# Minibinder mutations against a universal stress protein

A histidine stands out at one end of a largely nonpolar helical surface on the target, a universal stress protein from Sporomusaceae. The site also takes in polar, glycine-containing loops.

Target sequence: MIIIKPYQTILVPVDGSENSQSALAHAIYLAKQCNAALHLLHVVNLAAALSLSGYDQGHYSLLKEVQSALTETGNKVLNEAAAKIPAPVKHSISLEMGAPGQIIIDCADKCKAHLIVMGSRGLGPVKGLFMGSVSNHVMGQSPIPVLIVK

Starting binder, 90 residues: DEDDLFKEIEELVRELVKLFKKFAKADSDEAKKVMEKMEKIAMKMAKIVADNGDNEEAKQYYKLIEVLYAQGEELWDSKKGEEEEEEDED

Predicted structure:
Amino acid sequence: MIIIKPYQTILVPVDGSENSQSALAHAIYLAKQCNAALHLLHVVNLAAALSLSGYDQGHYSLLKEVQSALTETGNKVLNEAAAKIPAPVKHSISLEMGAPGQIIIDCADKCKAHLIVMGSRGLGPVKGLFMGSVSNHVMGQSPIPVLIVK
Amino acid sequence: DEDDLFKEIEELVRELVKLFKKFAKADSDEAKKVMEKMEKIAMKMAKIVADNGDNEEAKQYYKLIEVLYAQGEELWDSKKGEEEEEEDED
């Protein structure tokens, strides 16, 4: 008989899209069934911009403006997603910066997640891909189960 | 020559940031208009990068615009859904 660890914490990356909202709906259902908590994660995708952070003050000032705008919006995305979680289901939220695929895996480790539930189209800039580069990265690198919601 | 290029790029990115903040607060009708303006800025930057293909700094700044535009598209997807729901019944 194979015995698995109970799902006690489920990580849900969110980006404000309909696909991520569908993933959250599935995660809420599972959390109810498993008596699990949800951890909502929004990643501000500044991977390319981080290579500029060590340069002159002009680049730094512009990077900070972009970062501020994305952070403000990301907090709104997180709060709106959290508001959809029914009261019996415990949750937490975090906002992180970096490459979405790696940040998701790092966050799963930090919060001791037992399952990642995420959308198939990922958190990348290319809209319309059936399976995004972020979801592919997470599936390839995650040490825990990943549920992809189409 | 690079100073002039950087100033043009900086202006485009700051304008995009301003539009992005307006977009984040907008209802679906206003959001569509703002998104169209953001798209025009992204296209201007794509042209600058094409015209300066060997300039790595221009490519890095274009990636900043891509990030803002991509996040805008994700939010537009959500705002469009709200518009469709309102038109159906409420």
């Amino acid at each position: 008989m194979i015995i698995i660890k109970p799902y006690q914490t489920i990580l849900v990356p969110v980006d404000g899209s309909e696909n991520s909202q569908s993933a959250l709906a599935h995660a809420i259902y599972l959390a109810k069934q498993c008596n699990a908590a949800l951890h909502l994660l929004h990643v501000v995708n500044l991977a390319a911009a981080l290579s500029l952070s060590g340069y002159d003050q002009g680049h730094y000032s512009l990077l900070k403006e972009v970062q501020s705008a994305l952070t403000e919006t990301g907090n709104k995305v997180l709060n709106e997603a959290a508001a959809k979680i029914p009261a019996p289901v415990k949750h937490s939220i975090s906002l992180e910066m970096g490459a979405p695929g790696q940040i998701i895996i790092d966050c799963a480790d930090k919060c001791k997640a037992h399952l990642i539930v995420m959308g198939s189209r990922g958190l990348g800039p290319v809209k319309g891909l059936f399976m995004g580069s972020v979801s592919n990265h997470v599936m390839g690198q995650s040490p825990i189960p990943v549920l992809i919601v189409k | 020559d690079e100073d002039d290029l950087f100033k043009e790029i900086e202006e485009l990115v700051r304008e995009l940031v301003k539009l992005f903040k307006k977009f984040a607060k907008a209802d679906s009708d206003e959001a569509k208009k703002v998104m169209e303006k953001m798209e025009k800025i992204a296209m201007k930057m794509a042209k600058i990068v094409a015209d300066n293909g060997d300039n790595e700094e221009a490519k890095q700044y274009y990636k900043l615009i891509e990030v803002l535009y991509a996040q805008g598209e994700e939010l537009w997807d959500s705002k469009k859904g709200e518009e469709e729901e309102e038109e159906d019944e409420d």

That histidine, His59, hydrogen-bonds to binder Glu57 and Tyr61. Binder helices 1 and 3 cover target Leu62, Val66 and Leu70, and helix 3 continues toward target Asp15 and Glu18.

All structures and outcomes here are computed predictions, and none comes from an experiment. Each mutant is built from and compared with the incumbent, the best design so far, and its mutations carry forward only if it ranks higher.

## 1. K63A

K63A ranks about level with the incumbent. On binder helix 3, Lys63 rests against target Ala48, whereas alanine finds no steady partner. Binder Asp77 also loses its hydrogen bond to the target Glu18 backbone. Neither contact seems essential here.

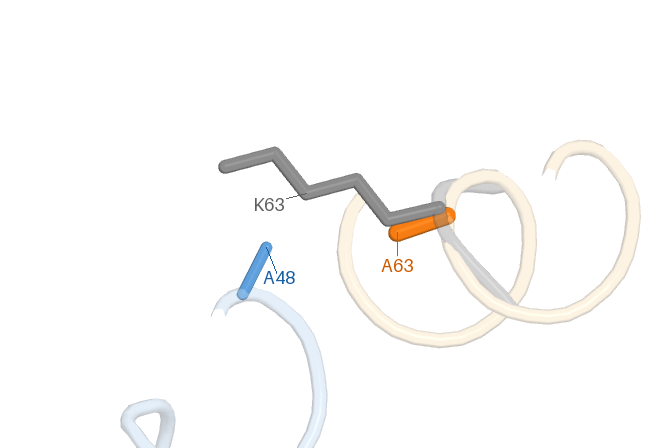
K63A beside target Ala48, with the old side chain in gray, the new in orange and target residues in blue. Throughout, dashed lines are the polar contacts of just the one model drawn; some don't hold up in repeat predictions, and the text doesn't count them.

## 2. R14L+E57S

The R14L+E57S mutant ranks lower. Arg14 on binder helix 1 lies against target Leu62 and forms a salt bridge with Glu65, while Glu57 on helix 3 hydrogen-bonds to target His59. The mutant cannot be placed reliably, possibly because these polar links help align the helices.

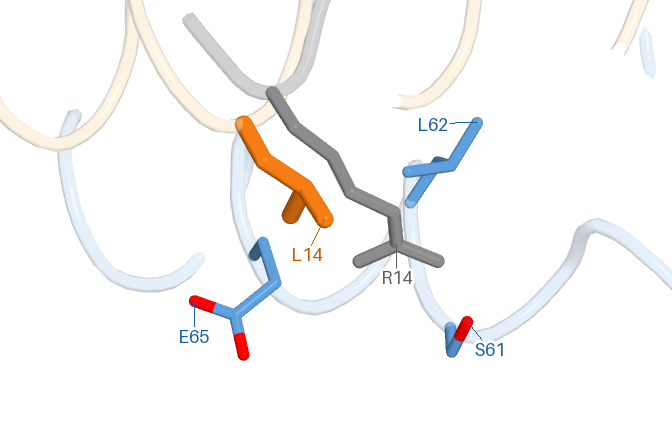
R14L with target Ser61, Leu62 and Glu65.

## 3. A24V

A24V ranks higher and becomes the incumbent. On binder helix 1, Ala24 makes a backbone hydrogen bond to target Lys76. Valine instead grazes target Thr73 and Lys76, and binder Glu10 gains contact with target Leu62. A larger nonpolar side chain may seat the helix better.

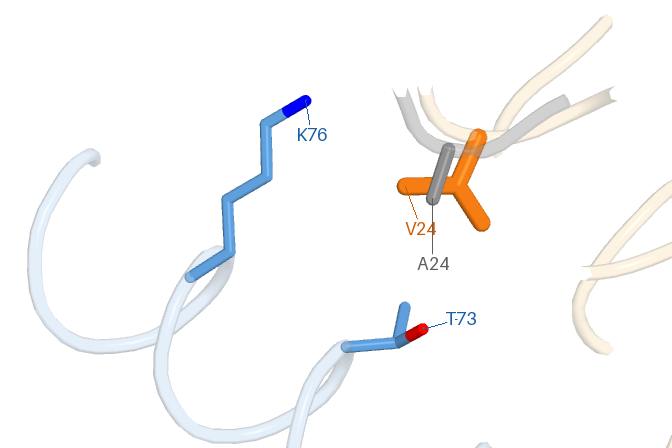
A24V with target Thr73 and Lys76.

## 4. A70Y

With A70Y, the design ranks lower. Ala70 on binder helix 3 sits against target Leu123, while tyrosine meets Gly124 and Pro125 farther along that loop. The contacts alone do not explain the drop.

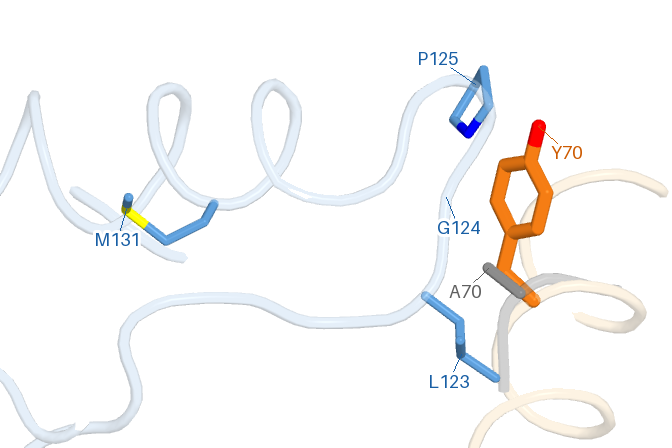
A70Y with target Leu123, Gly124, Pro125 and Met131.

## 5. R14S+E39D+E57S

R14S+E39D+E57S ranks far lower, and its placement on the target is uncertain. The serines are probably too short to preserve the links from binder Arg14 to target Glu65 and from binder Glu57 to target His59. Glu39 on binder helix 2 has no lasting target contact, so it is a less likely cause, though no mutation is isolated.

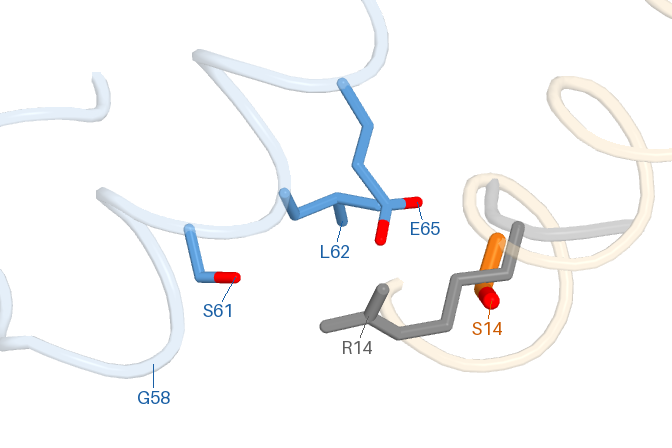
R14S with target Gly58, Ser61, Leu62 and Glu65.

## 6. K21R+Q60G+S78T

Together, K21R+Q60G+S78T rank higher, and all three are kept. On binder helix 1, Arg21 retains lysine's contact with target Ala69, adding a hydrogen bond to Ser68 and a salt bridge with Glu72. On helix 3, Thr78 turns serine's glancing contacts into hydrogen bonds with target Gln21 and the Gly16 backbone.

Binder Gly60 only brushes target Ala48 and Leu52, where glutamine packed against Leu52, and binder Tyr61 loses its bond to target His59. The new polar links plausibly outweigh these losses, but the credit cannot be divided.

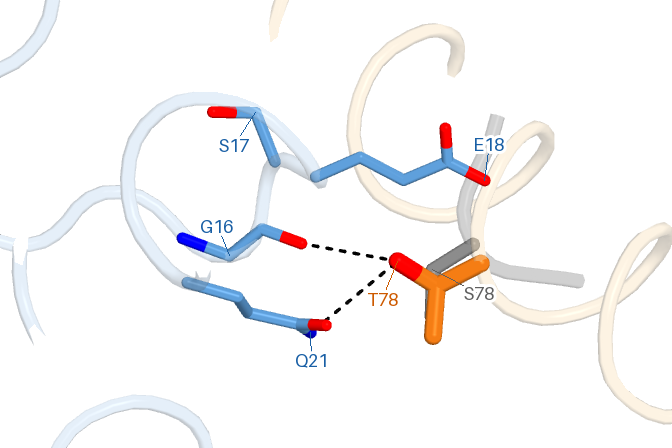
S78T with target Gly16, Ser17, Glu18 and Gln21.

## 7. L64V

L64V takes over as incumbent, ranking higher. Leucine on binder helix 3 touches target Leu63 and Val66, while valine touches Ala49 and Val66. Binder Tyr61 regains its bond to target His59, and binder Glu74 bonds to the target Leu123 backbone. The shorter side chain may let the helix settle, although binder Asp77 now lies near the like charge of target Glu18.

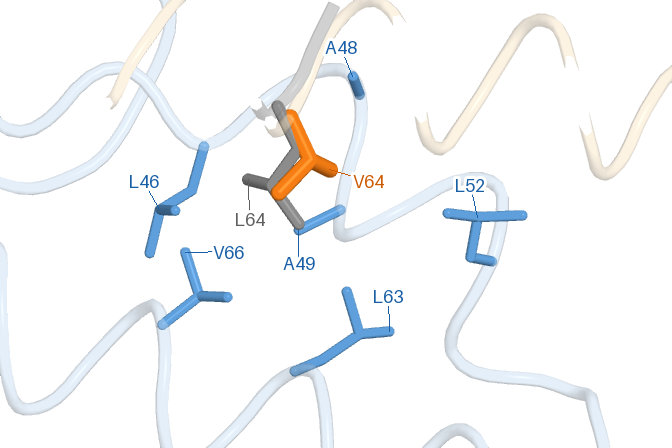
L64V with target Ala49, Leu52, Leu63 and Val66.

## 8. A70Y

On this incumbent, A70Y leaves the rank essentially unchanged. Tyrosine trades alanine's contact with target Leu123 for one with Phe130, and binder Glu74 loses a hydrogen bond to the target Gly124 backbone. The ring's effect apparently depends on the surrounding design, but it helps in neither setting.

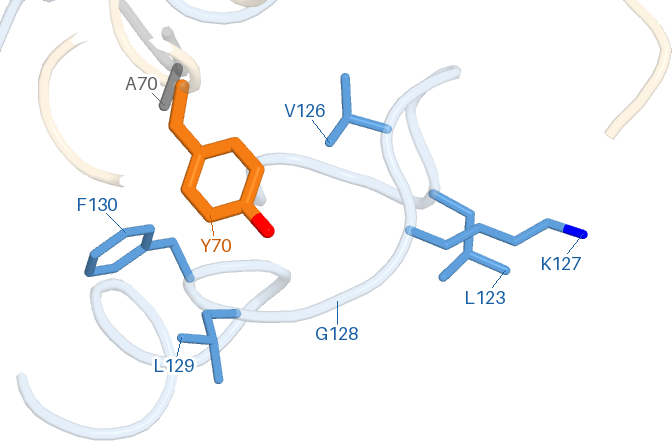
A70Y with target Leu123, Lys127 and Phe130.

## 9. E85R

E85R ranks about the same. Glu85 on binder helix 4 has no regular partner, whereas arginine forms a salt bridge with target Glu18. Binder Glu74 meanwhile loses its bonds to the backbone of target Leu123 and Gly124, which may cancel the gain.

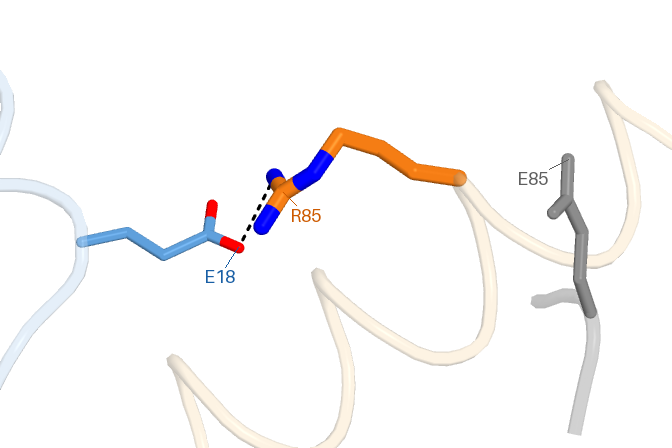
E85R with target Glu18, the old binder superimposed on the new pose.

## 10. L68V+E74Q

The pair L68V+E74Q ranks higher and carries forward. On binder helix 3, Val68 keeps leucine's contact with target Leu70 but gives up Val66. Binder Glu74 bonds to the backbone of target Leu123 and Gly124, yet sits near negatively charged Asp15. Neutral glutamine hydrogen-bonds to Asp15 itself and to the target Gly122 backbone.

Elsewhere, binder Asp77 gains a bond to the target Glu18 backbone, and binder Val67 leaves target Leu70. Relief of charge repulsion is a plausible explanation, though neither mutation is tested alone.

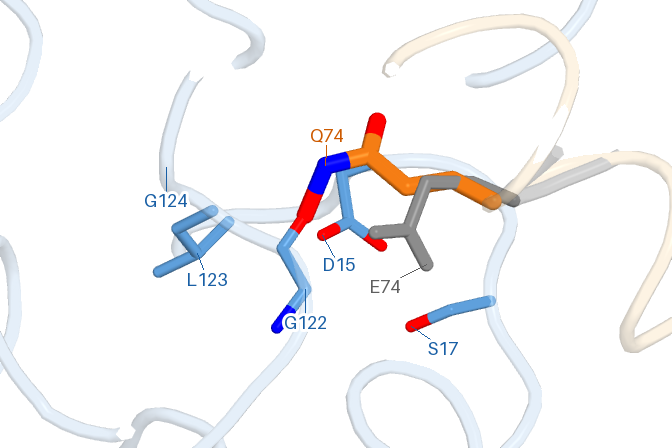
E74Q with target Asp15, Ser17, Gly122, Leu123 and Gly124.

## 11. D77H

D77H ranks lower. Asp77 on binder helix 3 touches target Glu18 and hydrogen-bonds to its backbone despite their like charges. Histidine holds no steady contact, and binder Thr78 loses its bond to target Gly16. Here the hydrogen bonds seem to be worth the repulsion.

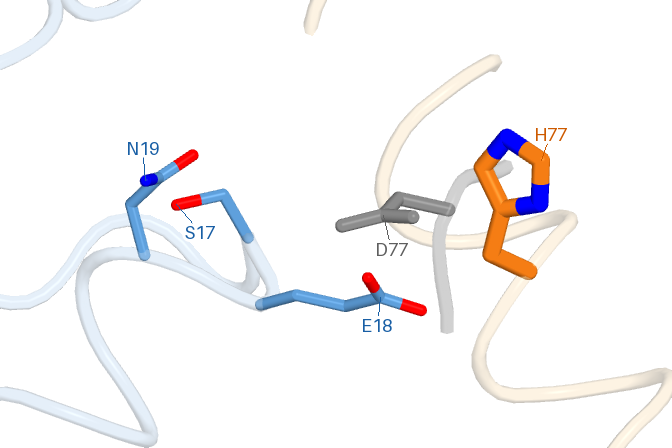
D77H with target Ser17, Glu18 and Asn19.

## 12. T78R

A lower rank follows from T78R. On binder helix 3, threonine hydrogen-bonds to target Gln21 and the Gly16 backbone. Arginine leans on Gln21 and reaches target Glu80 for a salt bridge, while binder Asp77 stops packing against target Glu18. The bridge apparently cannot replace threonine's close fit.

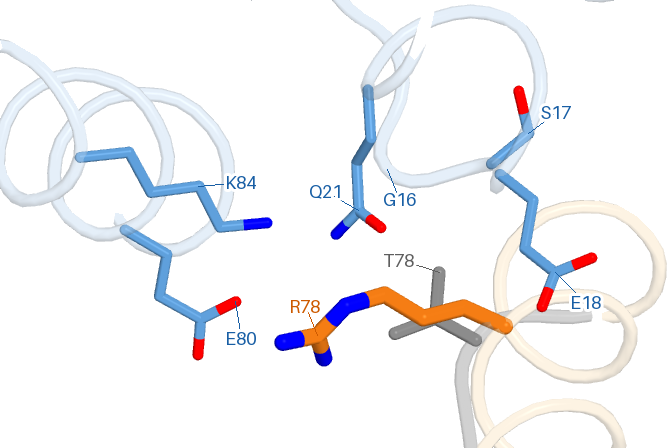
T78R with target Gly16, Glu18, Gln21 and Glu80.

## 13. K63L

K63L ranks lower than the incumbent. Leucine on binder helix 3 meets target Ala48 just as lysine does, and binder Leu75 gains contact with target Thr73. These contacts leave the result unexplained.

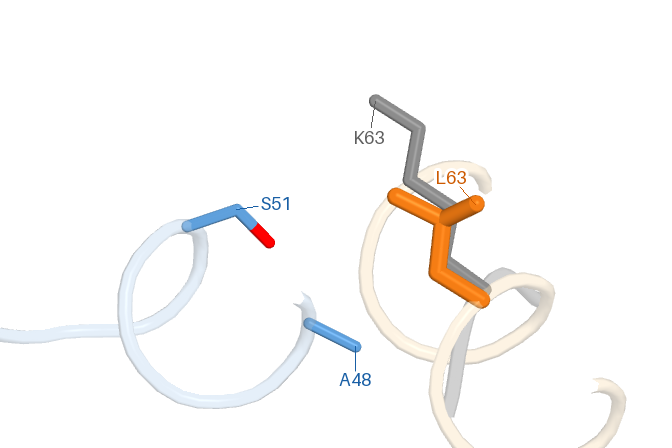
K63L with target Ala48 and Ser51.

## 14. E10Q+E57R

Introducing E10Q+E57R lowers the rank. Gln10 on binder helix 1 stays against target Leu62. On helix 3, Arg57 exchanges glutamate's hydrogen bond to target His59 for a salt bridge with Asp56. Binder Phe6 leaves target His59 and Leu62, and binder Arg14 loses its bridge to target Glu65. This end of the interface seems to loosen, through either mutation or both.

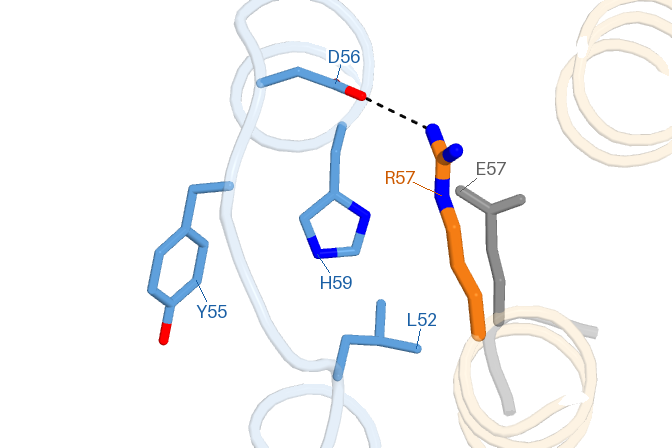
E57R with target Leu52, Tyr55, Asp56 and His59.

## 15. E39Y

E39Y makes no appreciable difference to the rank. Neither side chain on binder helix 2 engages the target consistently, which probably explains why. Elsewhere, binder Val64 gains contact with target Ala49, and binder Tyr61 loses its bond to target His59.

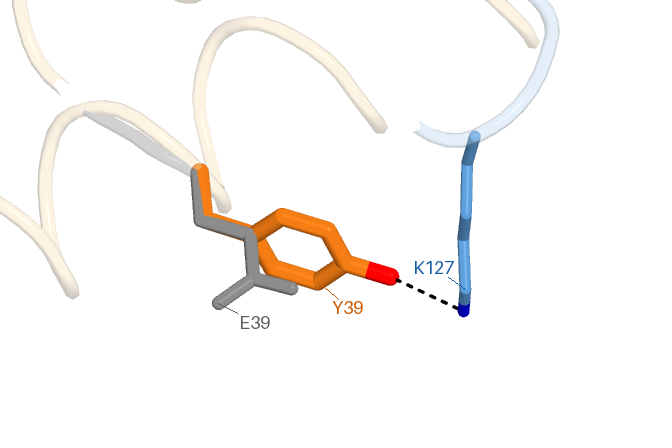
E39Y with target Lys127.

## 16. V24S

The V24S mutant ranks lower. Valine on binder helix 1 packs against target Thr73, while serine hydrogen-bonds to it and adds a backbone bond to target Lys76. Binder Leu75 gains target Thr73, but binder Gln71 leaves target Leu70 and binder Asp77 loses its bond to target Glu18. Since valine outranks both alanine and serine, nonpolar bulk appears more useful here than hydrogen bonds.

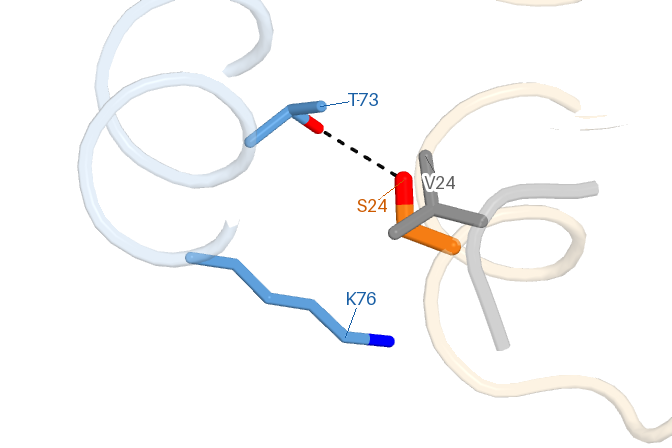
V24S with target Thr73 and Lys76.

## 17. F20T+E57S+Y69A

F20T+E57S+Y69A ranks far lower and yields no dependable model of the complex. It removes binder Phe20's ring, on helix 1, from target Ala69, Leu70 and Thr73. On helix 3, it removes Glu57's bond to target His59 and Tyr69's faint contact with target Lys127. The first two losses look the most costly, but their effects cannot be separated.

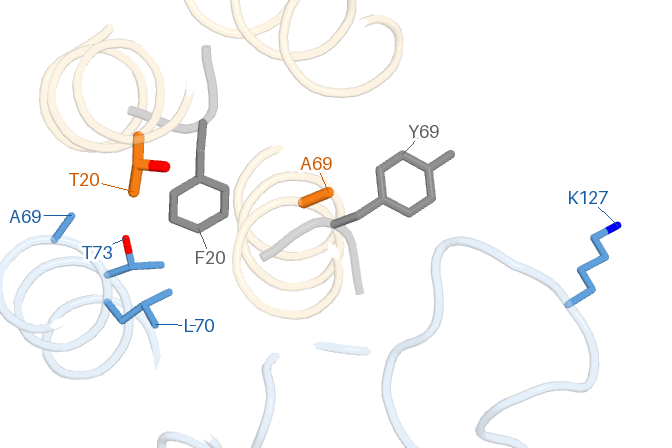
F20T+Y69A with target Ala69, Leu70, Thr73 and Lys127.

## The final design and what the target favors

The overall best is mutant 10, which carries K21R+A24V+Q60G+L64V+L68V+E74Q+S78T. It ranks far higher than the start, and its interface is predicted with confidence.

Final sequence: DEDDLFKEIEELVRELVKLFRKFVKADSDEAKKVMEKMEKIAMKMAKIVADNGDNEEAKGYYKVIEVVYAQGEQLWDTKKGEEEEEEDED

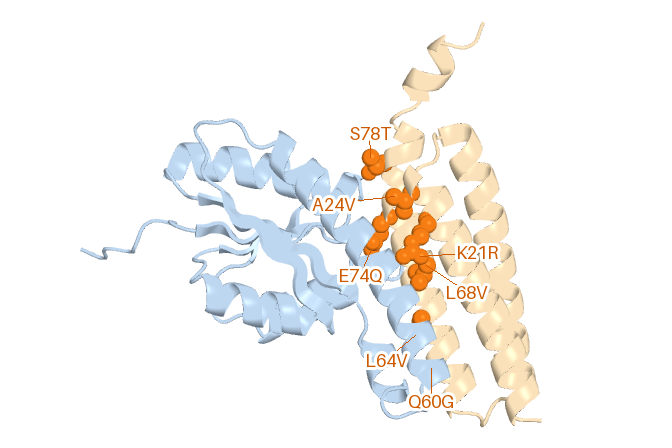
The final complex, with the target in pale blue, the binder in pale orange and side chains that differ from the start as orange spheres.

The predictions favor nonpolar cover for the target helix from Leu62 to Thr73, supplied by binder Phe6, Val13, Val17, Phe20, Val24, Tyr61, Val64 and Val68. Single mutations support valine at binder positions 24 and 64.

Around this core, they favor binder Glu57 at target His59, and binder Arg14 and Arg21 at target Glu65 and Glu72, although that evidence comes from combined mutations. Target Asp15 to Gln21 is best met by hydrogen-bonding side chains: binder Gln71, Gln74, Asp77 and Thr78.

The predictions argue against histidine at binder position 77, arginine at 78, leucine at 63 and serine at 24, and against replacing Glu57 along with Arg14 or Phe20. Tyrosine at 39 or 70 brings no gain, nor do new salt bridges that come at the expense of existing hydrogen bonds.